# Designing a minibinder against a Comamonadaceae nucleotidyltransferase family protein

The site on this target, a nucleotidyltransferase family protein from Comamonadaceae, posed a problem of mixed chemistry. Its helices, strands and loops placed greasy side chains among charged ones, so a 64-residue binder had to cover nonpolar surface without cutting polar groups off from both water and a partner. All structures and binding effects described here were computed, and none was measured.

Target sequence: MHGFAAPTPLDDVDVVYFDSGLVRTTQDAEFESYLRKVMPSLAWEVTNQATVHRWFAEHLGQTVAPLLSLEDGVATWPEVATCVGVFLRPDDSIGVVAPHGVDDLFGLVVRHNPVRADAQTYRERVASKRFAARRPLLTIHPA

Starting binder: MPRFVVALSDEFLDDPDALEFVTLDDGRKAVVVRRPDGYLLILEPDGTVSRSRQPFDRRRYRRR

Predicted complex (target, then binder):
Amino acid sequence: MHGFAAPTPLDDVDVVYFDSGLVRTTQDAEFESYLRKVMPSLAWEVTNQATVHRWFAEHLGQTVAPLLSLEDGVATWPEVATCVGVFLRPDDSIGVVAPHGVDDLFGLVVRHNPVRADAQTYRERVASKRFAARRPLLTIHPA
Amino acid sequence: MPRFVVALSDEFLDDPDALEFVTLDDGRKAVVVRRPDGYLLILEPDGTVSRSRQPFDRRRYRRR
């Protein structure tokens, strides 16, 4: 979830995966390009969770441990309620990844997840995302 | 081929029109996610997920 794609009012779709093999630096962009060909009206962002630690080192100067799985990546996202994703199984049924459960999502609770995001990062996201203005019924916890 | 996962979190926090909280016929609440392909994705409080074969069907739930 680290791209610089500026959202227009909507249609941003964040896709994550985990590939710890020999990964080309262009691989995320290749998947994004494919998705844009298939459905060009959406702002696709694709991020390999296996290489996000390199982004932290390069852009934030922060050394963080490499993630070990897709689920571990989802578990690090800054708000507990945002640690939720869905995927399509081979039989077309829908799976869910929710390493912290879905209680905060259904309860409309914005709560700091401290696994990787520190309190300052959480506070900055709450301010910049304007959660209260966009969803007035949210309960927003302090860091 | 790695498993691709779509993050619901961006739709919850960044686009209030992409997520709808509805009440099912039995009184339980659910989160309905409007998918870009026109189908609805329904996430229930127990973590189960289903996909609508139709873009819209109000008979199973109501939006406030």

The starting binder was the first running best. It could not be placed on the target with confidence.

## Round 1: R60N

Arg60, in a loop near the binder's C-terminus, had no assignable target contacts. Computed against the running best, R60N was flat for binding. Exchanging a positive charge for a short neutral amide left the placement uncertain, and the replacement was not kept.

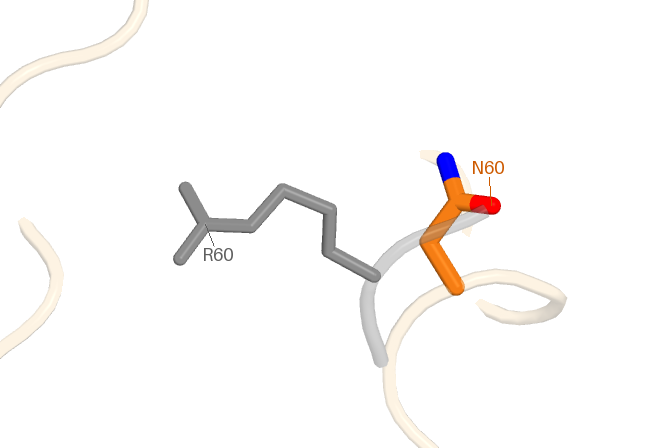
R60N, with no target residue near enough to draw; close-ups show old side chains in gray, new ones in orange and target residues in blue. In every panel, a dashed line is a polar contact in that particular model; the description keeps to bonds found in a majority of the models.

## Round 2: L43I

Leu43 lay in the binder's fourth strand, with no known partner. With L43I, the modelled binder appeared to bind the target just as tightly. Isoleucine's branched side chain generally suits strands, but no reliable pose emerged, and leucine stayed.

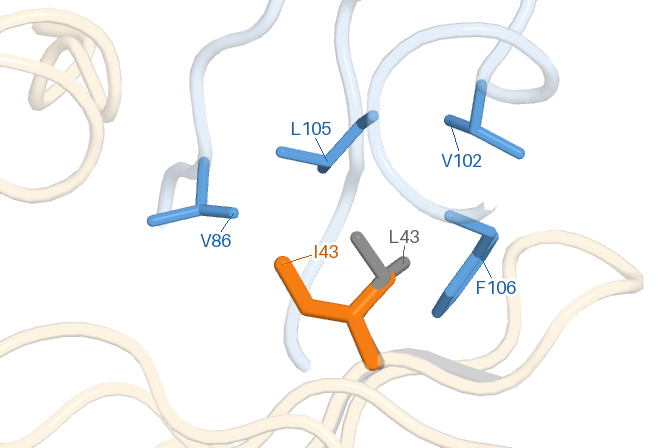
L43I with target Val86, Val102, Leu105 and Phe106.

## Round 3: L41M

Leu41, on the same face of that strand, also had undefined contacts. L41M seemed to leave predicted affinity intact. The more flexible methionine did not settle the binder's position and was set aside.

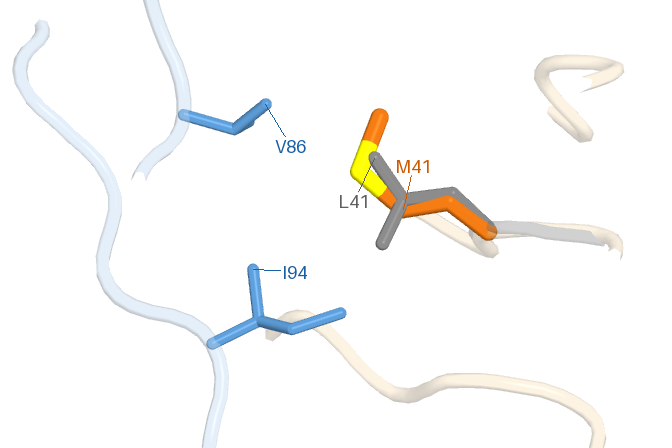
L41M with target Val86 and Ile94.

## Round 4: F4W + L8A + L19Y

Binder Phe4 and Leu8 sat in loops flanking the first strand, and Leu19 in the second strand, all without established contacts. Upon F4W + L8A + L19Y, the complex was predicted to form less readily. The variant enlarged two nonpolar side chains and trimmed another, but no dependable contacts were available to explain the decline. It was discarded.

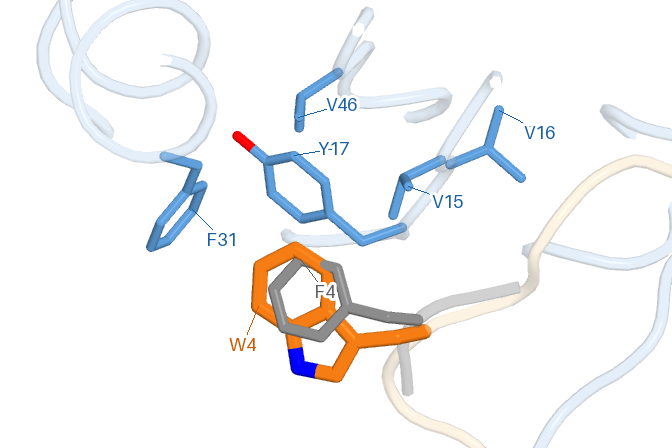
F4W with target Val15, Val16, Tyr17, Phe31 and Val46.

## Round 5: F4S + L8Y

Binder Phe4 and Leu8, whose partners were still unknown, became serine and tyrosine. In the computed comparison with the running best, the pair was negative for binding and was dropped. The pose remained uncertain. One or both original side chains may have been useful, although neither position was tested alone.

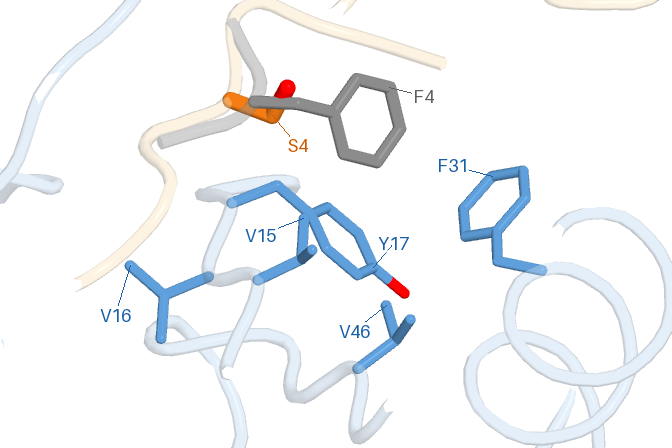
F4S with target Val15, Val16, Tyr17, Phe31 and Val46.

## Round 6: E44V

Glu44, in the binder's fourth strand, had no identifiable contacts. With E44V, the binder was predicted to hold the target about as tightly as before. Swapping an acid for a strand-favoring nonpolar residue brought no convincing placement, so glutamate remained.

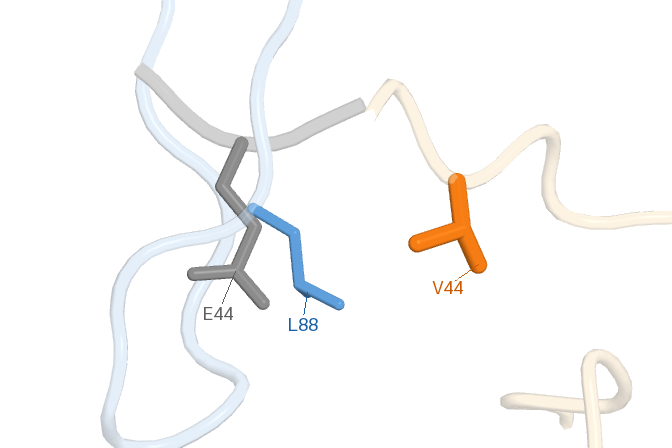
E44V with target Leu88, the old binder being overlaid on the new pose.

## Round 7: V5E + L8F + D14E

These replacements affected Val5 in the binder's first strand, the loop residue Leu8 and Asp14 in the first helix, none with a known partner. Together they seemed to diminish predicted affinity and were rejected. Again there was no trustworthy pose to interpret. Every variant that altered Leu8 had fared worse, but each carried other replacements too.

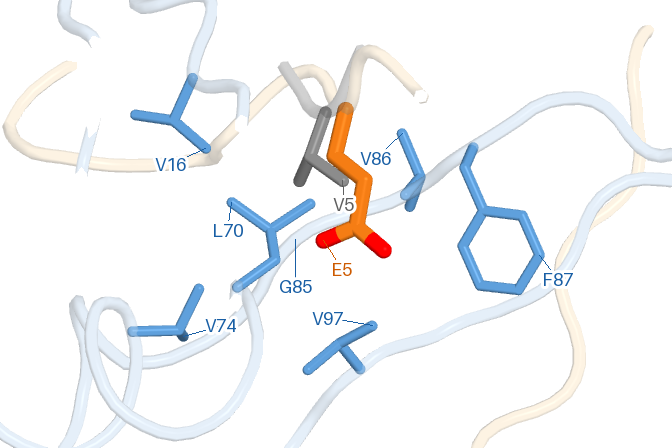
V5E with target Val16, Leu70, Val74, Gly85, Val86, Phe87 and Val97.

## Round 8: A7P + R51K

Ala7 lay in the binder's first strand and Arg51 in its fifth, both without defined contacts. Upon A7P + R51K, the complex was predicted to form more readily, and this variant became the running best.

The binder now had a credible pose. Pro7 rested against target Asp14 and Trp77, and Lys51 against target Ile94. Proline restricts the backbone and offers a ring that suits aromatic neighbors, while lysine's hydrocarbon stem can cover a nonpolar side chain. Either could have helped, and their effects were not separated.

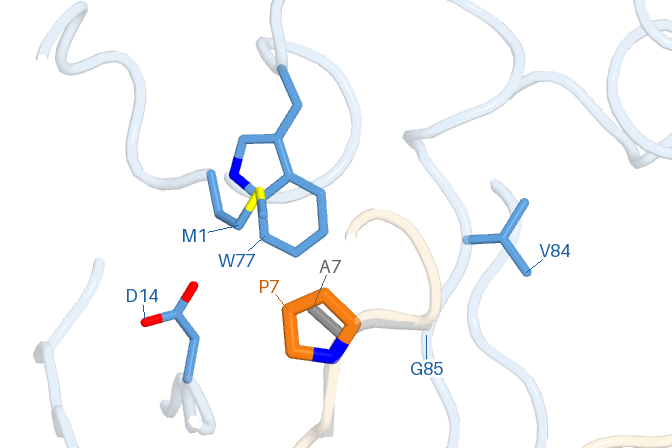
A7P with target Met1, Asp14, Trp77, Val84 and Gly85.

## Round 9: L19M

Binder Leu19, in the second strand, made a backbone hydrogen bond to target Arg135. Computed against the running best, L19M was strongly positive for binding and was carried forward.

Met19 preserved that bond and reached target Leu105. Binder Phe12 also gained packing against target Val110, and binder Phe21 against target Arg135. The unbranched methionine may have let these aromatic neighbors seat more closely. Its own Leu105 contact did not persist in later models, which suggested a partly indirect benefit.

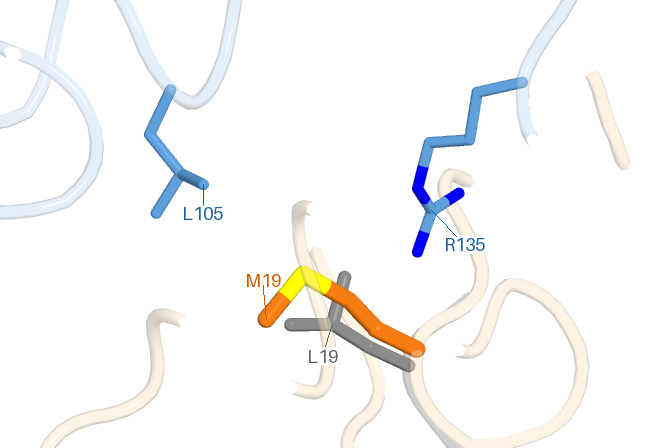
L19M with target Leu105 and Arg135.

## Round 10: P36V

Pro36, in a binder loop, lay against target Leu42. With P36V, the modelled binder appeared to bind the target far less tightly, so proline was retained.

Val36 found no lasting partner, and the backbone hydrogen bonds from binder Glu11, Phe12 and Met19 to target Arg135 disappeared. Binder Phe21 picked up target Phe106, and binder Leu43 picked up target Val96, evidently without compensating. Such scattered changes suggested that proline's rigid turn had helped position the whole binder.

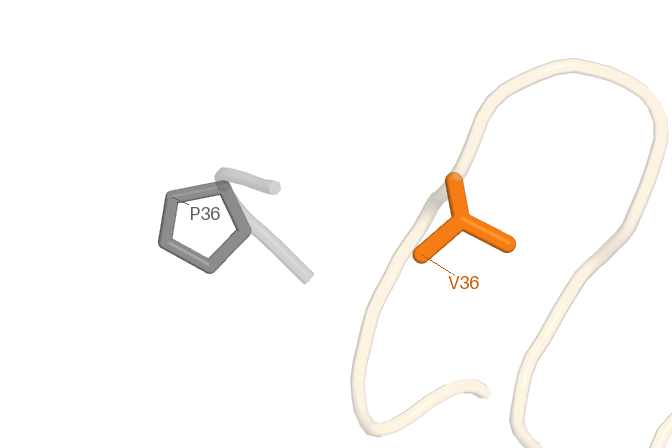
P36V, with the old binder overlaid on the new pose and no target residue within drawing range.

## Round 11: F12S + D14L + P16R

In the binder's first helix, Phe12 nestled among target Ala81, Leu105, Leu108, Val110 and Leu138, with its backbone bonded to Arg135. Binder Asp14 formed a salt bridge with target Lys129 and a backbone hydrogen bond to Arg134. Pro16, in the following loop, leaned on target Arg135. The three replacements seemed to diminish predicted affinity sharply and were not kept.

Ser12 only grazed target Ala81 and Thr82. Leu14 kept the backbone bond but traded the salt bridge for packing on target Lys129, Phe131 and Arg134, while Arg16 lay against target Arg134 and Arg135. Binder Ser9 and Leu13 also lost their packing on target Thr82. Emptying the hydrophobic pocket was a plausible cause, as was removing an acid and adding a base beside positively charged target residues.

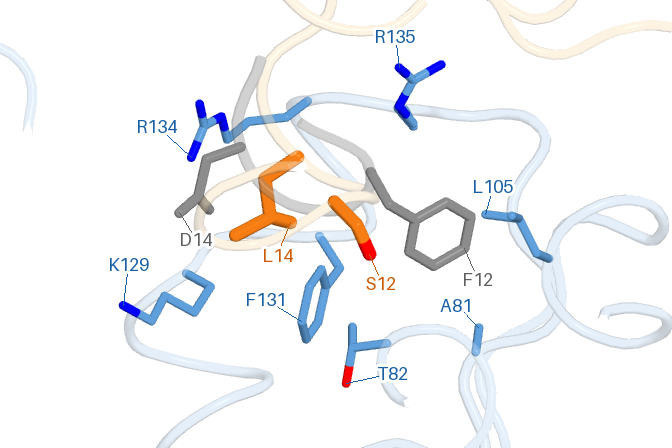
F12S and D14L with target Ala81, Thr82, Leu105, Lys129, Phe131, Arg134 and Arg135.

## Round 12: L24R + K29Q + G47R

Binder Leu24, in the second strand, had no consistent target contact. Lys29, in the third, rested on target Phe106, and Gly47, in the fifth, just brushed target Val96 and Val102. Upon L24R + K29Q + G47R, the complex was expected to form more readily, and all three entered the running best.

Arg24 stayed clear of the target, and Gln29 retained the Phe106 contact. Arg47 lay along target Val96 and hydrogen-bonded to the backbone of Ala98. Its long stem and polar tip suited that mixed surface and may have accounted for the gain, though G47R was never tested alone. The improvement came despite binder Leu41 losing its packing on target Val86 and Ile94, and binder Val49 on Val96.

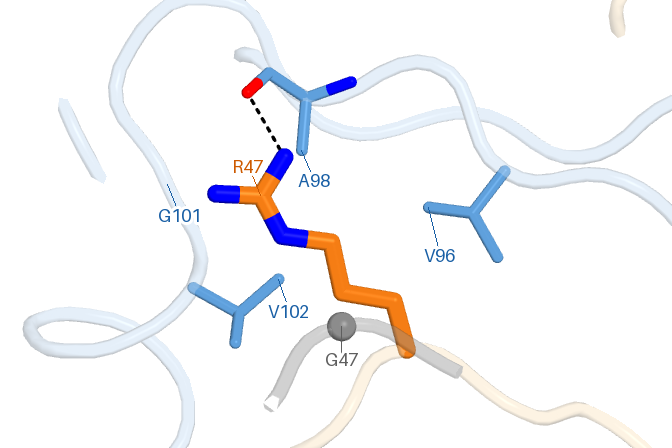
G47R with target Val96, Ala98, Gly101 and Val102.

## Round 13: I42V

Ile42, in the binder's fourth strand, did not regularly touch the target. In the computed comparison, I42V was flat for binding. Valine made no regular contact either, which probably explained why losing a methyl group mattered little. The running best was unchanged.

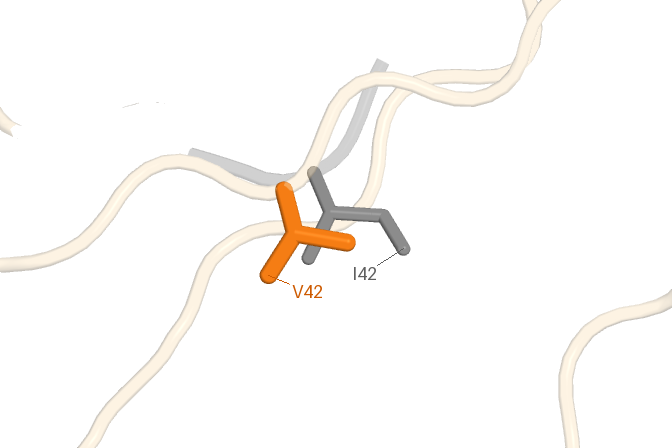
I42V, with no target residue near enough to draw.

## Round 14: E11A + L43I

Binder Glu11, in the first helix, bonded to target Arg135 through its backbone, while Leu43 packed against target Phe106. With E11A + L43I, the binder was predicted to bind about as tightly, and the pair was not adopted.

Ala11 kept the hydrogen bond, which needed no acidic side chain. Ile43 made only glancing contact with target Val86, Val96 and Phe106. As in round 2, the choice between leucine and isoleucine appeared unimportant.

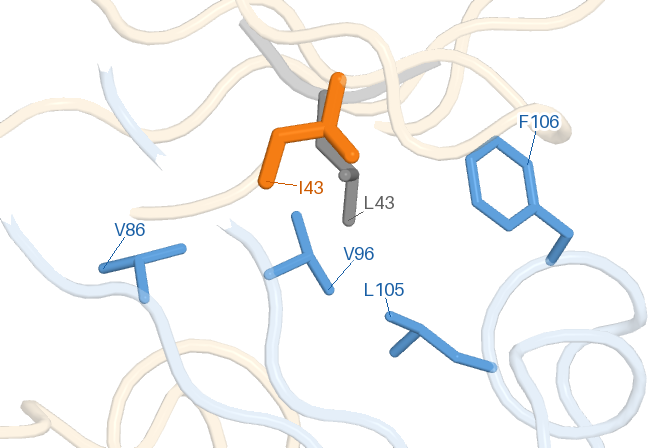
L43I with target Val86, Val96, Leu105 and Phe106.

## Round 15: E11A + V31I

The replacement of binder Glu11, backbone-bonded to target Arg135, was now paired with one at Val31, a third-strand residue touching target Phe106. E11A + V31I seemed to leave predicted affinity intact and was not carried forward.

Ala11 again held its bond, and the larger Ile31 reached target Leu105 as well as Phe106. The added contact brought no evident gain, perhaps because valine already covered enough of that patch.

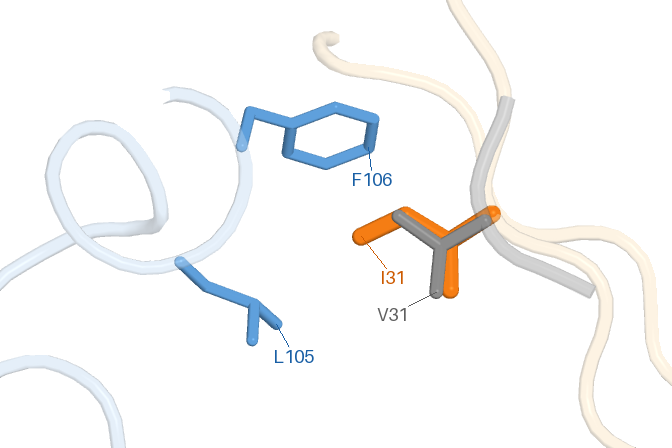
V31I with target Leu105 and Phe106.

## Round 16: Q54E

Gln54 occupied a binder loop with no persistent target partner. Upon Q54E, the modelled complex formed about as readily. Glu54 found no partner either, so its charge probably remained in water. Glutamine was kept.

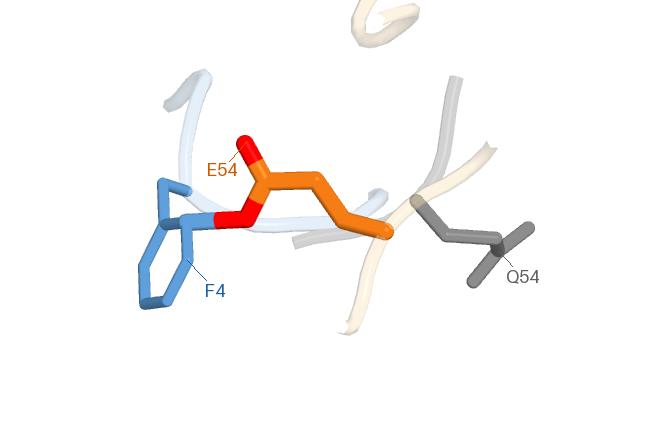
Q54E with target Phe4.

## Round 17: E11L + L13Y

In the binder's first helix, Glu11 made its backbone bond to target Arg135, and Leu13 packed against target Thr82 and Phe131. Computed against the running best, E11L + L13Y was negative for binding and was rejected.

Leu11 lost the bond and only skimmed Arg135. Tyr13 kept leucine's partners, added packing on target Glu79 and Lys129, and hydrogen-bonded to Glu79 and, through its own backbone, to Arg134. However, binder Phe12 lost target Ala81, and binder Pro16 lost Arg135. Since alanine had been tolerated at position 11, added bulk at either position, displacing the helix, seemed likelier than the missing charge.

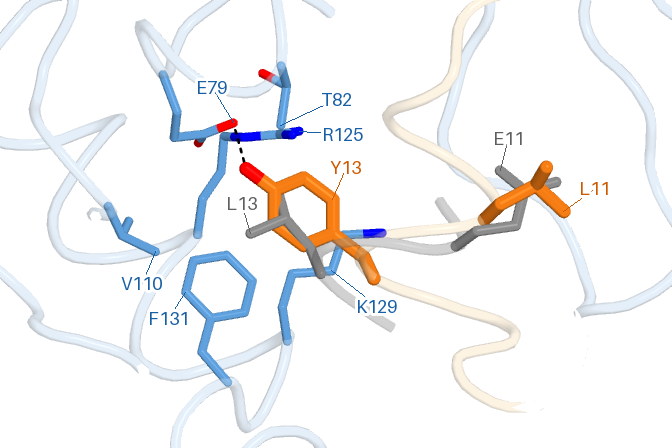
L13Y and E11L with target Glu79, Thr82, Val110, Arg125, Lys129 and Phe131.

## Round 18: P7R + E11T + M19A

Binder Pro7 lay against target His2, Asp14 and Trp77, while Glu11 and Met19 each made a backbone hydrogen bond to target Arg135. With P7R + E11T + M19A, the binder was predicted to bind far less tightly, and the variant was discarded.

Thr11 and Ala19 preserved their bonds. Arg7 still touched target Asp14 and Trp77 and paired its backbone with that of Asp14, but brought positive charge close to target Arg125. Binder Phe12 lost its packing on target Ala81, Val110 and Leu138. New contacts elsewhere, including a salt bridge from binder Asp10 to Arg125, did not compensate. Charge repulsion and the loss of methionine's support for Phe12 were both plausible causes, the latter echoing round 9.

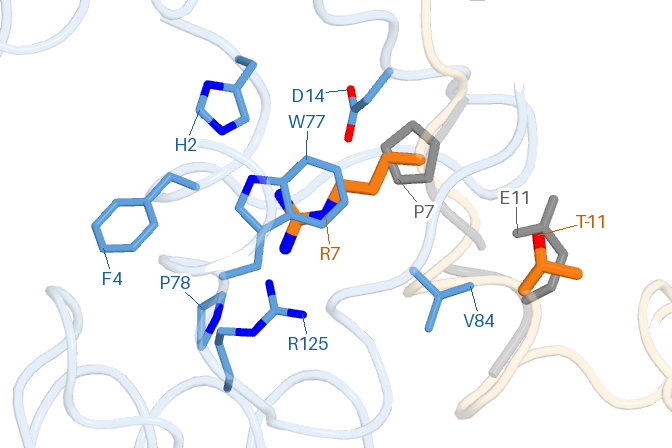
P7R and E11T with target His2, Phe4, Asp14, Trp77, Pro78, Val84 and Arg125.

## The best design

The best design came from round 12 and carried A7P + L19M + L24R + K29Q + G47R + R51K. It had a confidently modelled interface and was predicted to bind far better than the starting binder.

Final binder: MPRFVVPLSDEFLDDPDAMEFVTRDDGRQAVVVRRPDGYLLILEPDRTVSKSRQPFDRRRYRRR

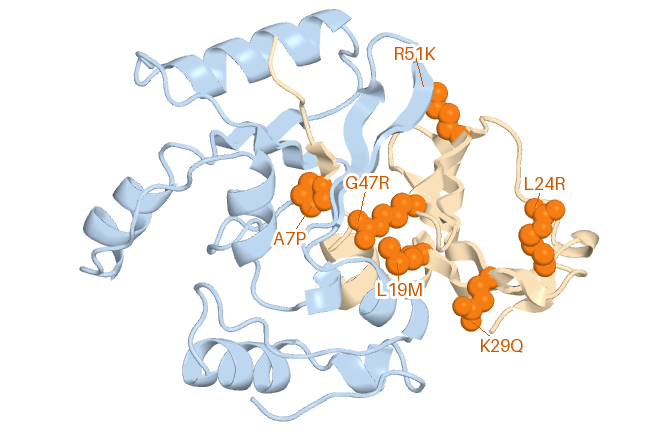
The whole final complex, with the target in pale blue, the binder in pale orange and side chains that differ from the start as orange spheres.

## What the predictions favored

The predictions favored a binder that joined the target's strands, with backbone pairing from binder Val5, Val6 and Leu8 to target Val16, Val86 and Val84, respectively. Nonpolar side chains accompanied this pairing, including binder Phe4 against target Val15, Tyr17 and Phe31, and binder Pro7 against target Trp77.

A second anchor called for a large hydrophobic side chain at binder position 12, in the pocket lined by target Leu105, Leu108, Val110 and Leu138. Methionine was preferred at nearby position 19, and the backbone in this region bonded to target Arg134 and Arg135. Medium-sized nonpolar residues at binder positions 31 and 43 sufficed to cover target Phe106. The favored design also had proline at 36 and long, polar-tipped side chains at 47 and 51, over target Val96 and Ile94.

The clearest thing to avoid was losing Pro36 to valine. Combined replacements also argued, less directly, against disturbing Phe4 or Leu8, shrinking residues 12 or 19, crowding the first helix, and placing positive charge beside the target's arginines. Additional contacts offered no predicted advantage when Phe12 lost its seating or the backbone bonds to target Arg135 gave way.